# An antibody Fv against a VbhA domain-containing protein

The target is an antitoxin VbhA domain-containing protein from Mycobacteriales, possibly a single domain of it. The site is one face of a helix, where charged and hydrophobic side chains mingle, together with a neighboring strand and nearby loop residues.

Target sequence: MPGFVVEFNRRTRERRVREFDDPGDAMRMRLQLESERVDGDIEIAALTSKSLETLQRTHSRYFTGKELTAI

Starting Fv: VH: QVQLVQSGAEVKKPGASVKVSCKASGYNIARHETNWMRQAPGQGLEWMGWIFAKLGLTKYADKFQGRVTFTLDTSISTAYMELSRLRSDDTAVYYCARYHMATRYFVYWGQGTLVTVSS VL: DVVMTQSPLSLPVTLGQPASISCRSSQSLLQSSGLTYLHWYLQKPGQSPQLLIYEVSNRASGVPDRFSGSGSGTDFTLKISRVEAEDVGVYYCMQASVSPITFGQGTKLEIK

The predicted pose of the binder on its target:
């Protein structure tokens, strides 16, 4: 089952989503992001889901704004 | 500033072991994935695996499984790669690099450590 | 494992002329998210690899705009619009879409 990391800005509702075949990679990404995070408005979640489509239904609040395309 | 500094060149005989160090500064090495690559003279890059110390996890490329061990000492911010039962075709420059999980690339590399295995 | 095949393996180029390097993967690198983790590195003589292009077409910080990347699926291209002397070295494509990470064989760019 794939893993996902969602970076979500509570203020702007913008998000960045990353998909991993191995959920362990998602957990490691979350830990890396938390160690580097300085903005209190950024929420970081590591989740498992069958697909991005399913995640969009079960966690719809992350998908109300734009996907960030730049790093 | 993020920096990775590796130990100096080594000359080994077949059958010996080598342990290469990679000292990190400017970040918490335990919460990042440290990857190891090697490059035989005149050849391309070959991925060897990674260590993620916060979770006590390692992964080794199939080719090196059973001969390579990654360790990490967080108190001195240093990762180690140990390769055993050395052969002449293990002669290579060995690199550590920090993996950026979101983009899956390497920007920060150690300077490389030449290991020469000669009879 | 995903096999990454570069061509050419040796690329002699006249200063100021364009260069093009091909990289092909043994399976699609496109993820369901629409992302493709195909990157290009340059290893200058005596140096560690340096990132040039990430995620197919994005230039890394400090990389001149004469470098560009393109492609999708299994076929990718790095282009240099006008080769300069500092561009000498070995170019590698790398994929991180499918575990484990794999590199192309390298393309040695030389000034002729």
């Amino acid at each position: 089952m794939p893993g996902f990391v969602v970076e979500f800005n509570r203020r702007t509702r913008e998000r960045r989503v990353r998909e991993f075949d191995d959920p362990g990679d998602a957990m490691r990404m979350r830990l890396q992001l938390e160690s580097e995070r300085v903005d209190g408005d950024i929420e970081i979640a590591a989740l498992t889901s069958k697909s991005l489509e399913t995640l969009q239904r079960t966690h719809s609040r992350y998908f109300t704004g734009k996907e960030l395309t730049a790093i | 500033q993020v920096q990775l500094v590796q130990s100096g060149a080594e000359v080994k005989k077949p059958g010996a072991s080598v342990k290469v160090s990679c000292k990190a500064s400017g970040y918490n090495i335990a919460r990042h994935e440290t990857n190891w690559m090697r490059q035989a003279p005149g050849q391309g890059l070959e991925w060897m695996g990674w260590i993620f110390a916060k979770l006590g996890l390692t992964k080794y490329a199939d080719k090196f499984q059973g001969r390579v061990t990654f360790t990490l000492d967080t108190s001195i911010s240093t990762a180690y790669m140990e390769l055993s039962r050395l052969r002449s075709d293990d002669t290579a420059v060995y690199y550590c690099a920090r993996y950026h999980m979101a983009t899956r690339y390497f920007v920060y590399w150690g300077q490389g450590t030449l290991v020469t295995v000669s009879s | 494992d995903v096999v990454m095949t570069q061509s050419p393996l040796s690329l002699p180029v006249t200063l100021g002329q364009p260069a093009s390097i091909s990289c092909r993967s043994s399976q699609s690198l496109l993820q369901s998210s629409g992302l493709t983790y195909l990157h290009w590195y340059l290893q200058k003589p005596g140096q560690s690899p340096q990132l040039l292009i990430y995620e197919v077409s994005n230039r890394a910080s400090g990389v001149p705009d004469r470098f560009s990347g393109s492609g999708s699926g299994t076929d990718f291209t790095l282009k240099i619009s006008r080769v300069e002397a500092e561009d000498v070295g070995v170019y590698y494509c790398m994929q991180a879409s499918v575990s484990p990470i794999t590199f192309g064989q390298g393309t040695k760019l030389e000034i002729k």

Every structure and outcome here is computed, and nothing has been measured. Residues are numbered sequentially along each chain, without an antibody numbering scheme. Each round mutates the parent sequence, meaning the best design so far.

## The heavy chain along the target helix

Round 1 makes the mutation M101→D in heavy-chain CDR-H3. The methionine lies against target D25, R28, M29 and Q32, with a backbone hydrogen bond to Q32. Predicted binding is far weaker. The model cannot place this variant reliably, but a likely cause is the loss of hydrophobic packing, along with a negative charge brought close to target D25.

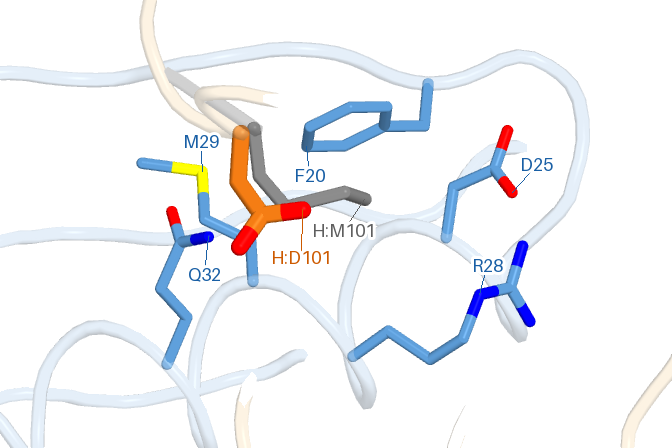
Heavy-chain M101→D overlaid on the parent pose, with the old side chain gray, the new one orange, and target F20, D25, R28, M29 and Q32 blue. In every panel, a dashed line is a polar contact in that particular model; the discussion ignores those that don't recur across predictions.

Round 2 tries heavy-chain L55→D in CDR-H2, where the leucine rests on target L31. The variant ranks worse. Its pose is uncertain, though a charged carboxylate, which prefers water, is presumably a poor partner for the target's leucine.

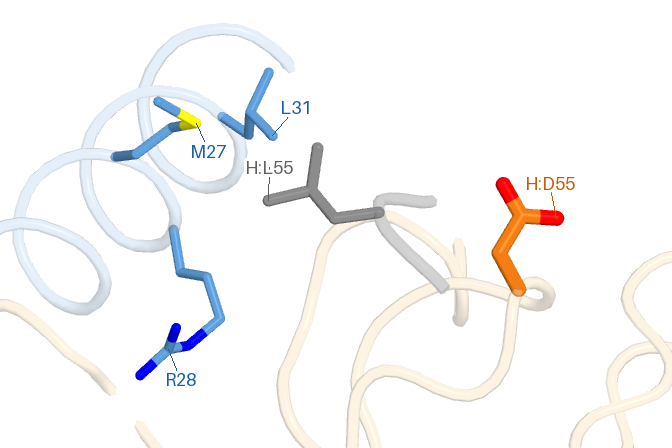
Heavy-chain L55→D overlaid on the parent pose, near target M27, R28 and L31.

Round 3 pairs heavy-chain H32→M in CDR-H1 with light-chain E55→S in CDR-L2. The histidine leans on target Q32, while the glutamate has no consistent target contact. The ranking is about the same, and the parent sequence stays. The methionine only grazes target E36, and the serine finds no steady partner. The pose shifts, gaining packing on target Q32 but giving up contacts with E19, R28 and I71, changes that may offset one another.

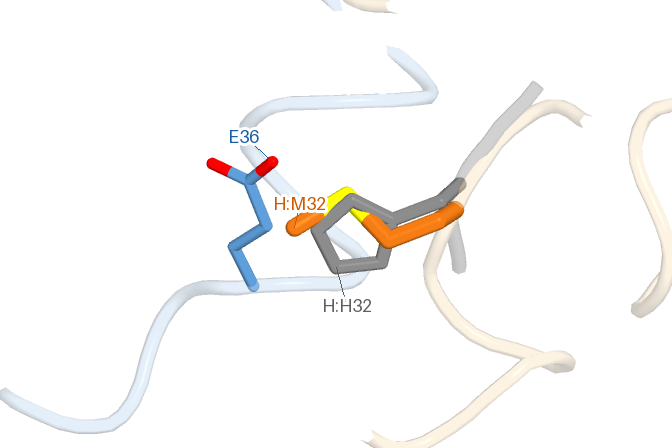
Heavy-chain H32→M beside target E36, with the old binder overlaid on the new pose.

In round 4, heavy-chain F52→M replaces a CDR-H2 ring that sits against target R28 and L31. The calculation strongly disfavors it. No dependable pose emerges. Since methionine is also hydrophobic, the result suggests that the ring's flat, rigid shape matters.

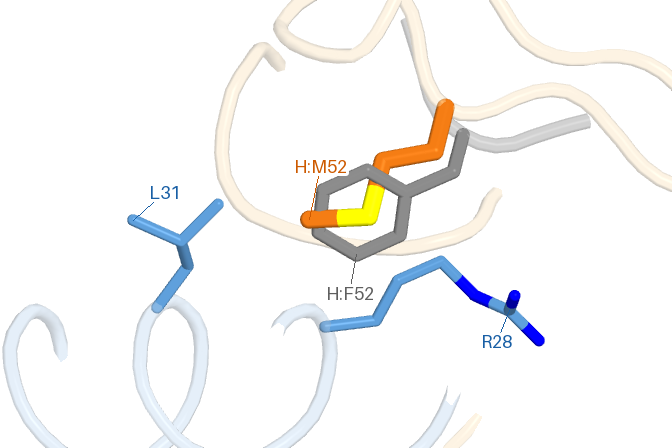
Heavy-chain F52→M with target R28 and L31.

Round 5 combines heavy-chain F52→W and M101→D, changing both the ring on target R28 and L31 and the methionine on D25, R28, M29 and Q32. By the model, this variant is far less likely to bind. Its placement is unresolved. The aspartate could be enough to explain that, given round 1, so this round says little about tryptophan.

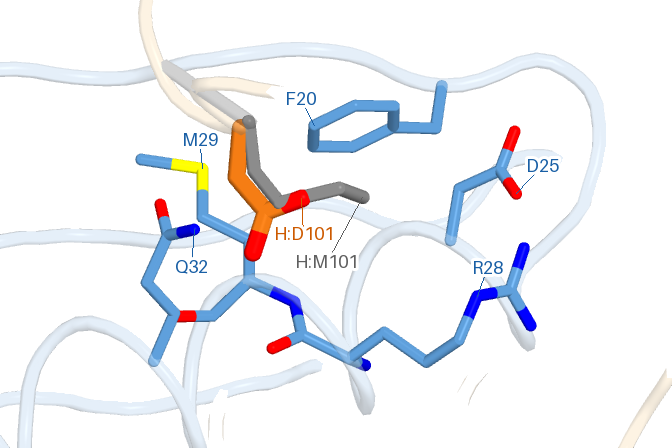
Heavy-chain M101→D overlaid on the parent pose, among target F20, D25, R28, M29 and Q32.

## CDR-H1, CDR-L1 and neighboring CDR-H2

Round 6 makes heavy-chain H32→S and, in CDR-L1, light-chain Q31→H. The old histidine contacts target Q32, and the glutamine just brushes target E19. The pair ranks better and becomes the parent sequence. The serine hardly reaches target Q32, but light-chain H31 lies against target E19 and hydrogen-bonds to D21. Light-chain S33 also settles onto target E19, and heavy-chain R31 onto target L31. A ring that can donate a hydrogen bond plausibly suits the acidic patch, although neither mutation is tested alone.

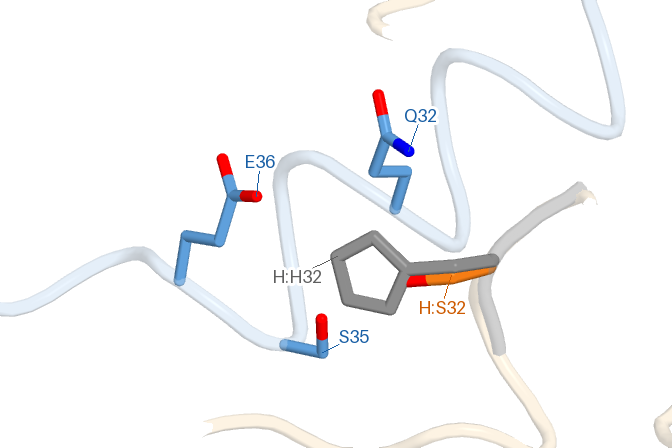
Heavy-chain H32→S with target Q32, S35 and E36.

Round 7 tests heavy-chain R31→F in CDR-H1. In the parent sequence, the arginine touches target L31 and S35, hydrogen-bonds to the L31 backbone and forms a salt bridge with E34. Predicted binding is stronger, and the mutation is carried forward. Phenylalanine keeps the packing on target L31 and S35 without the polar links. Those links compete with water and may be worth less here than covering a leucine with a nonpolar ring.

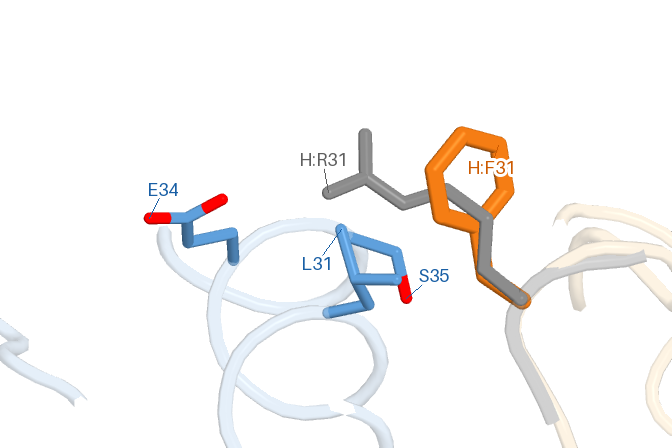
Heavy-chain R31→F with target L31, E34 and S35.

Round 8 makes heavy-chain F52→W alone, at the ring contacting target R28 and L31. It ranks far worse. Tryptophan still touches both, and heavy-chain L55 and L57 now reach R28. However, heavy-chain E33 loses its salt bridge to target R28, while heavy-chain F31 and R104 lose their packing on target L31 and F20, respectively. The larger ring seems to fit only by disturbing the rest of the interface.

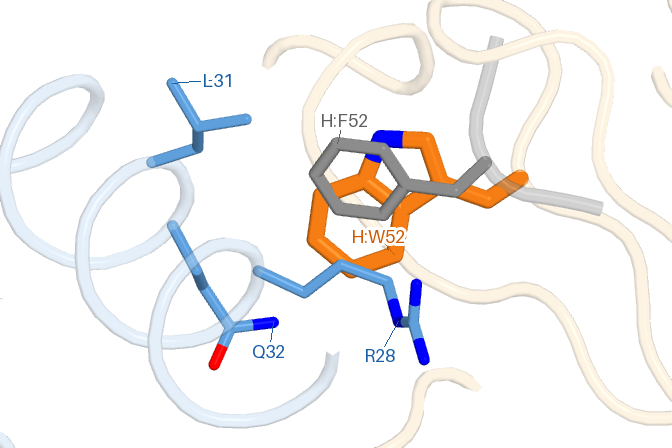
Heavy-chain F52→W with target R28, L31 and Q32.

In round 9, heavy-chain F31→Y adds a hydroxyl to the ring lying on target L31 and S35. Predicted binding is essentially unchanged, so phenylalanine stays. Tyrosine makes the same contacts, and elsewhere light-chain Y54 meets target I71. The ring appears to be the useful part, with the hydroxyl merely tolerated.

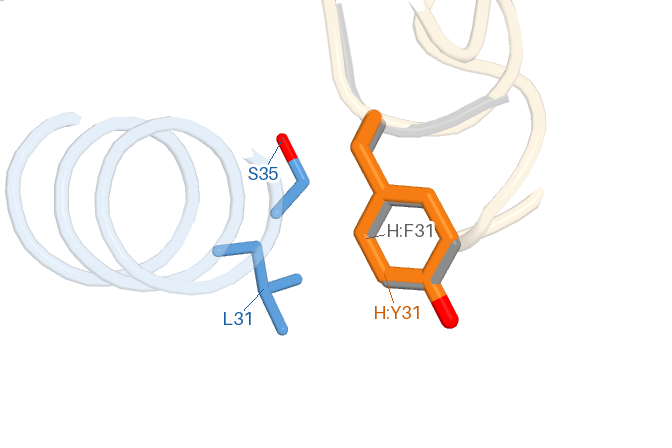
Heavy-chain F31→Y with target L31 and S35.

Round 10 tries heavy-chain S32→Y, replacing a serine that only skims target Q32. This mutation is disfavored by the calculation. Tyrosine presses against target Q32 and E36 and hydrogen-bonds to E36, while heavy-chain R98 loses its salt bridge to that glutamate. The new contacts may displace a more valuable one.

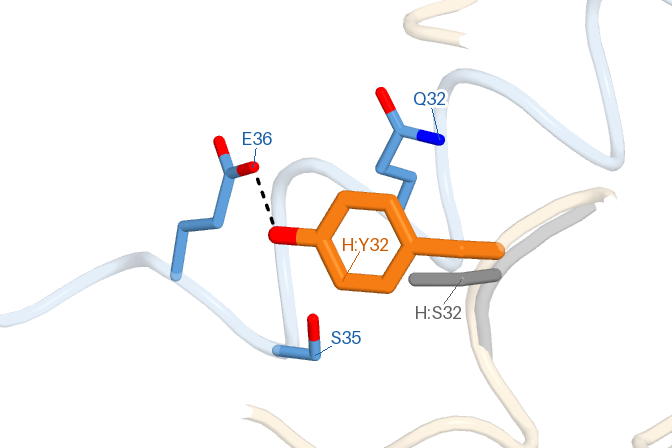
Heavy-chain S32→Y with target Q32, S35 and E36.

## CDR-H3 and the surrounding contacts

Round 11 changes adjacent CDR-H3 residues with heavy-chain R98→K and Y99→R. The arginine forms the salt bridge with target E36, and the tyrosine has a backbone hydrogen bond to target Q32. The model rates the variant less likely to bind. Both interactions survive, and target R18 gains packing from heavy-chain A102 and a salt bridge from light-chain E55. Heavy-chain M101 slips off target D25, which may contribute, but the contacts give no clear explanation and neither mutation can be singled out.

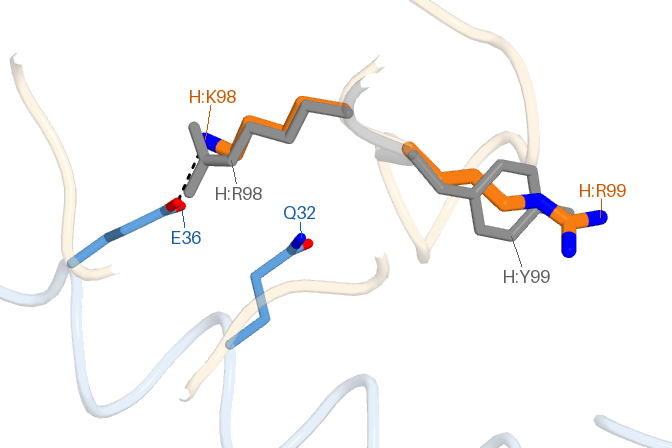
Heavy-chain R98→K and Y99→R with target Q32 and E36.

Round 12 joins heavy-chain F52→W with light-chain L35→W in CDR-L1. The phenylalanine covers target R28 and L31, and the leucine rests on target R18. Predicted binding is much weaker. Heavy-chain W52 retains only target R28, while light-chain W35 stays on R18. Light-chain E55 gains a salt bridge to target R18, but heavy-chain R104 loses its hold on target E19 and F20, and light-chain H31 its packing on E19. Round 8 suggests that the heavy-chain mutation could account for the drop, leaving the light-chain mutation's effect unknown.

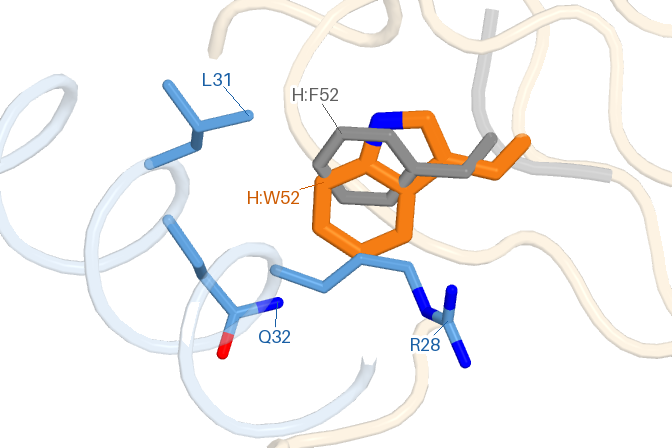
Heavy-chain F52→W beside target R28, L31 and Q32.

Round 13 makes heavy-chain F52→T, again at target R28 and L31, along with light-chain Y54→H, at a framework position with no lasting target contact. The pair is strongly disfavored by the calculation. There is no trustworthy pose to inspect. Threonine is probably too small to replace the ring, though the light-chain mutation may also play a part.

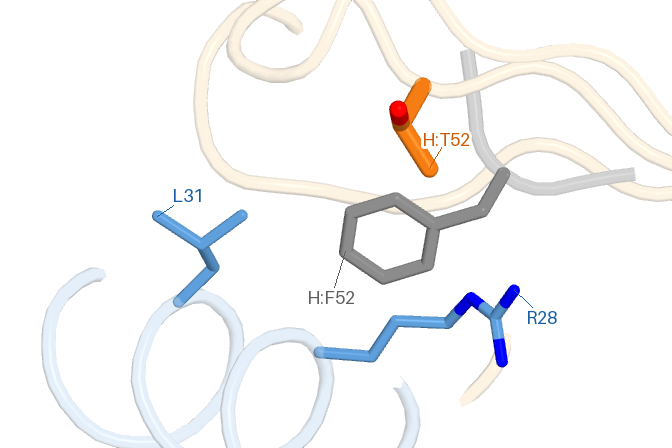
Heavy-chain F52→T with target R28 and L31.

Round 14 tests heavy-chain M101→L, at the methionine set among target D25, R28, M29 and Q32. The calculation favors it, and it enters the parent sequence. Leucine keeps the packing on target D25, R28 and M29 and the backbone hydrogen bond to Q32. Heavy-chain H100 takes over the packing on target Q32 and hydrogen-bonds to E36. Unlike aspartate, leucine preserves the hydrophobic character, and its shorter, branched shape may let its neighbor approach the helix.

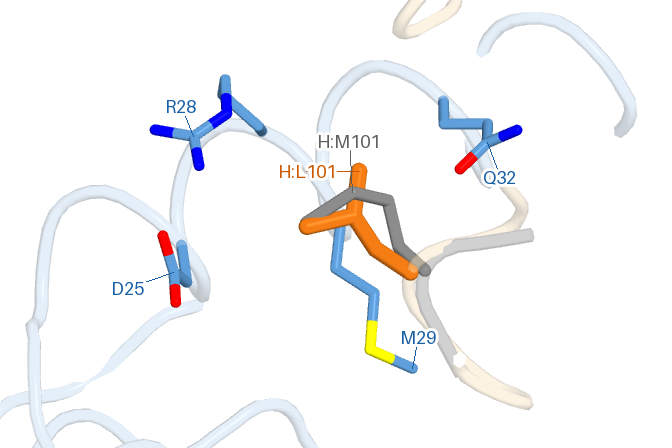
Heavy-chain M101→L with target D25, R28, M29 and Q32.

Round 15 combines heavy-chain S32→Q and Y99→L. The serine lightly touches target Q32, to which the tyrosine makes a backbone hydrogen bond. The variant ranks far worse. Leucine keeps that bond, and the glutamine lies against target Q32 and hydrogen-bonds to it and to E36. Despite some gains elsewhere, heavy-chain H100 loses its packing on target Q32 and its bond to E36, and heavy-chain L101 leaves target D25. As in round 10, a larger residue at heavy-chain position 32 may compete with CDR-H3, but the two mutations cannot be separated.

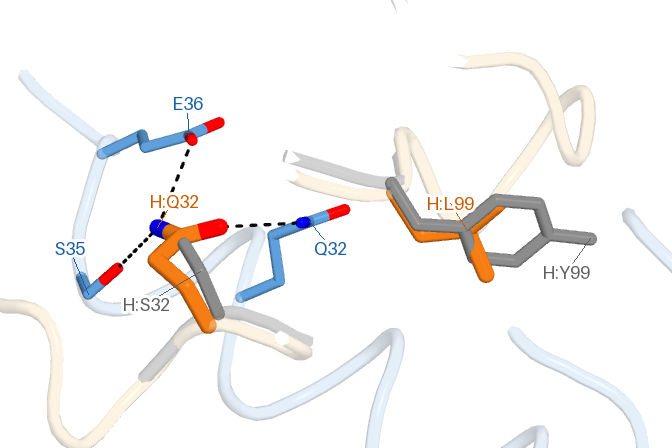
Heavy-chain S32→Q and Y99→L with target Q32, S35 and E36.

## The whole interface

The best design is the one from round 14, carrying heavy-chain R31→F, H32→S and M101→L with light-chain Q31→H. It ranks far better than the start, and its interface is predicted with confidence.

Final Fv: VH: QVQLVQSGAEVKKPGASVKVSCKASGYNIAFSETNWMRQAPGQGLEWMGWIFAKLGLTKYADKFQGRVTFTLDTSISTAYMELSRLRSDDTAVYYCARYHLATRYFVYWGQGTLVTVSS VL: DVVMTQSPLSLPVTLGQPASISCRSSQSLLHSSGLTYLHWYLQKPGQSPQLLIYEVSNRASGVPDRFSGSGSGTDFTLKISRVEAEDVGVYYCMQASVSPITFGQGTKLEIK

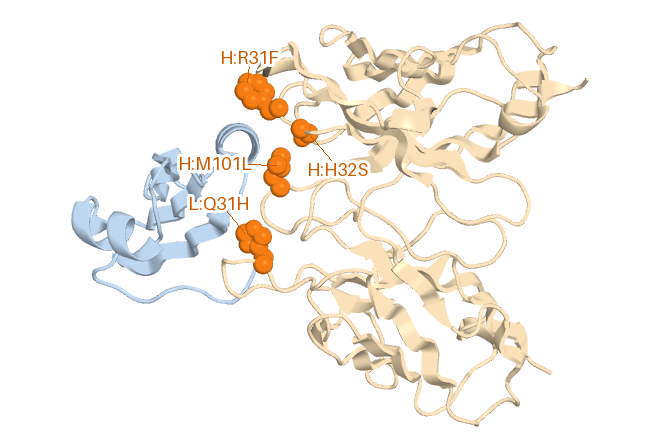
The final complex, with the target pale blue, the binder pale orange and side chains that differ from the start shown as orange spheres.

The predictions favor closely fitted hydrophobic side chains along the target helix. On the heavy chain, that means leucine at 101 against target D25, R28 and M29, phenylalanine at 52 against R28 and L31, leucine at 55 against L31, and phenylalanine or tyrosine at 31 over L31 and S35.

Polar contacts frame this core in the favored design. Heavy-chain E33 and R98 pair with target R28 and E36, respectively, and heavy-chain H100 engages Q32 and E36, with a small serine at heavy-chain position 32 apparently leaving room. Along the target strand and adjoining loop, heavy-chain R104 meets target E19 and F20, and light-chain H31 meets E19 and D21.

The predictions argue against aspartate at heavy-chain 55 or 101, against a larger or more flexible substitute for heavy-chain F52, and, less certainly, against bulk at heavy-chain 32 or changing heavy-chain R98 and Y99 together. On this target, added contacts are not enough to strengthen predicted binding, so each new side chain should be judged by what its neighbors keep as well.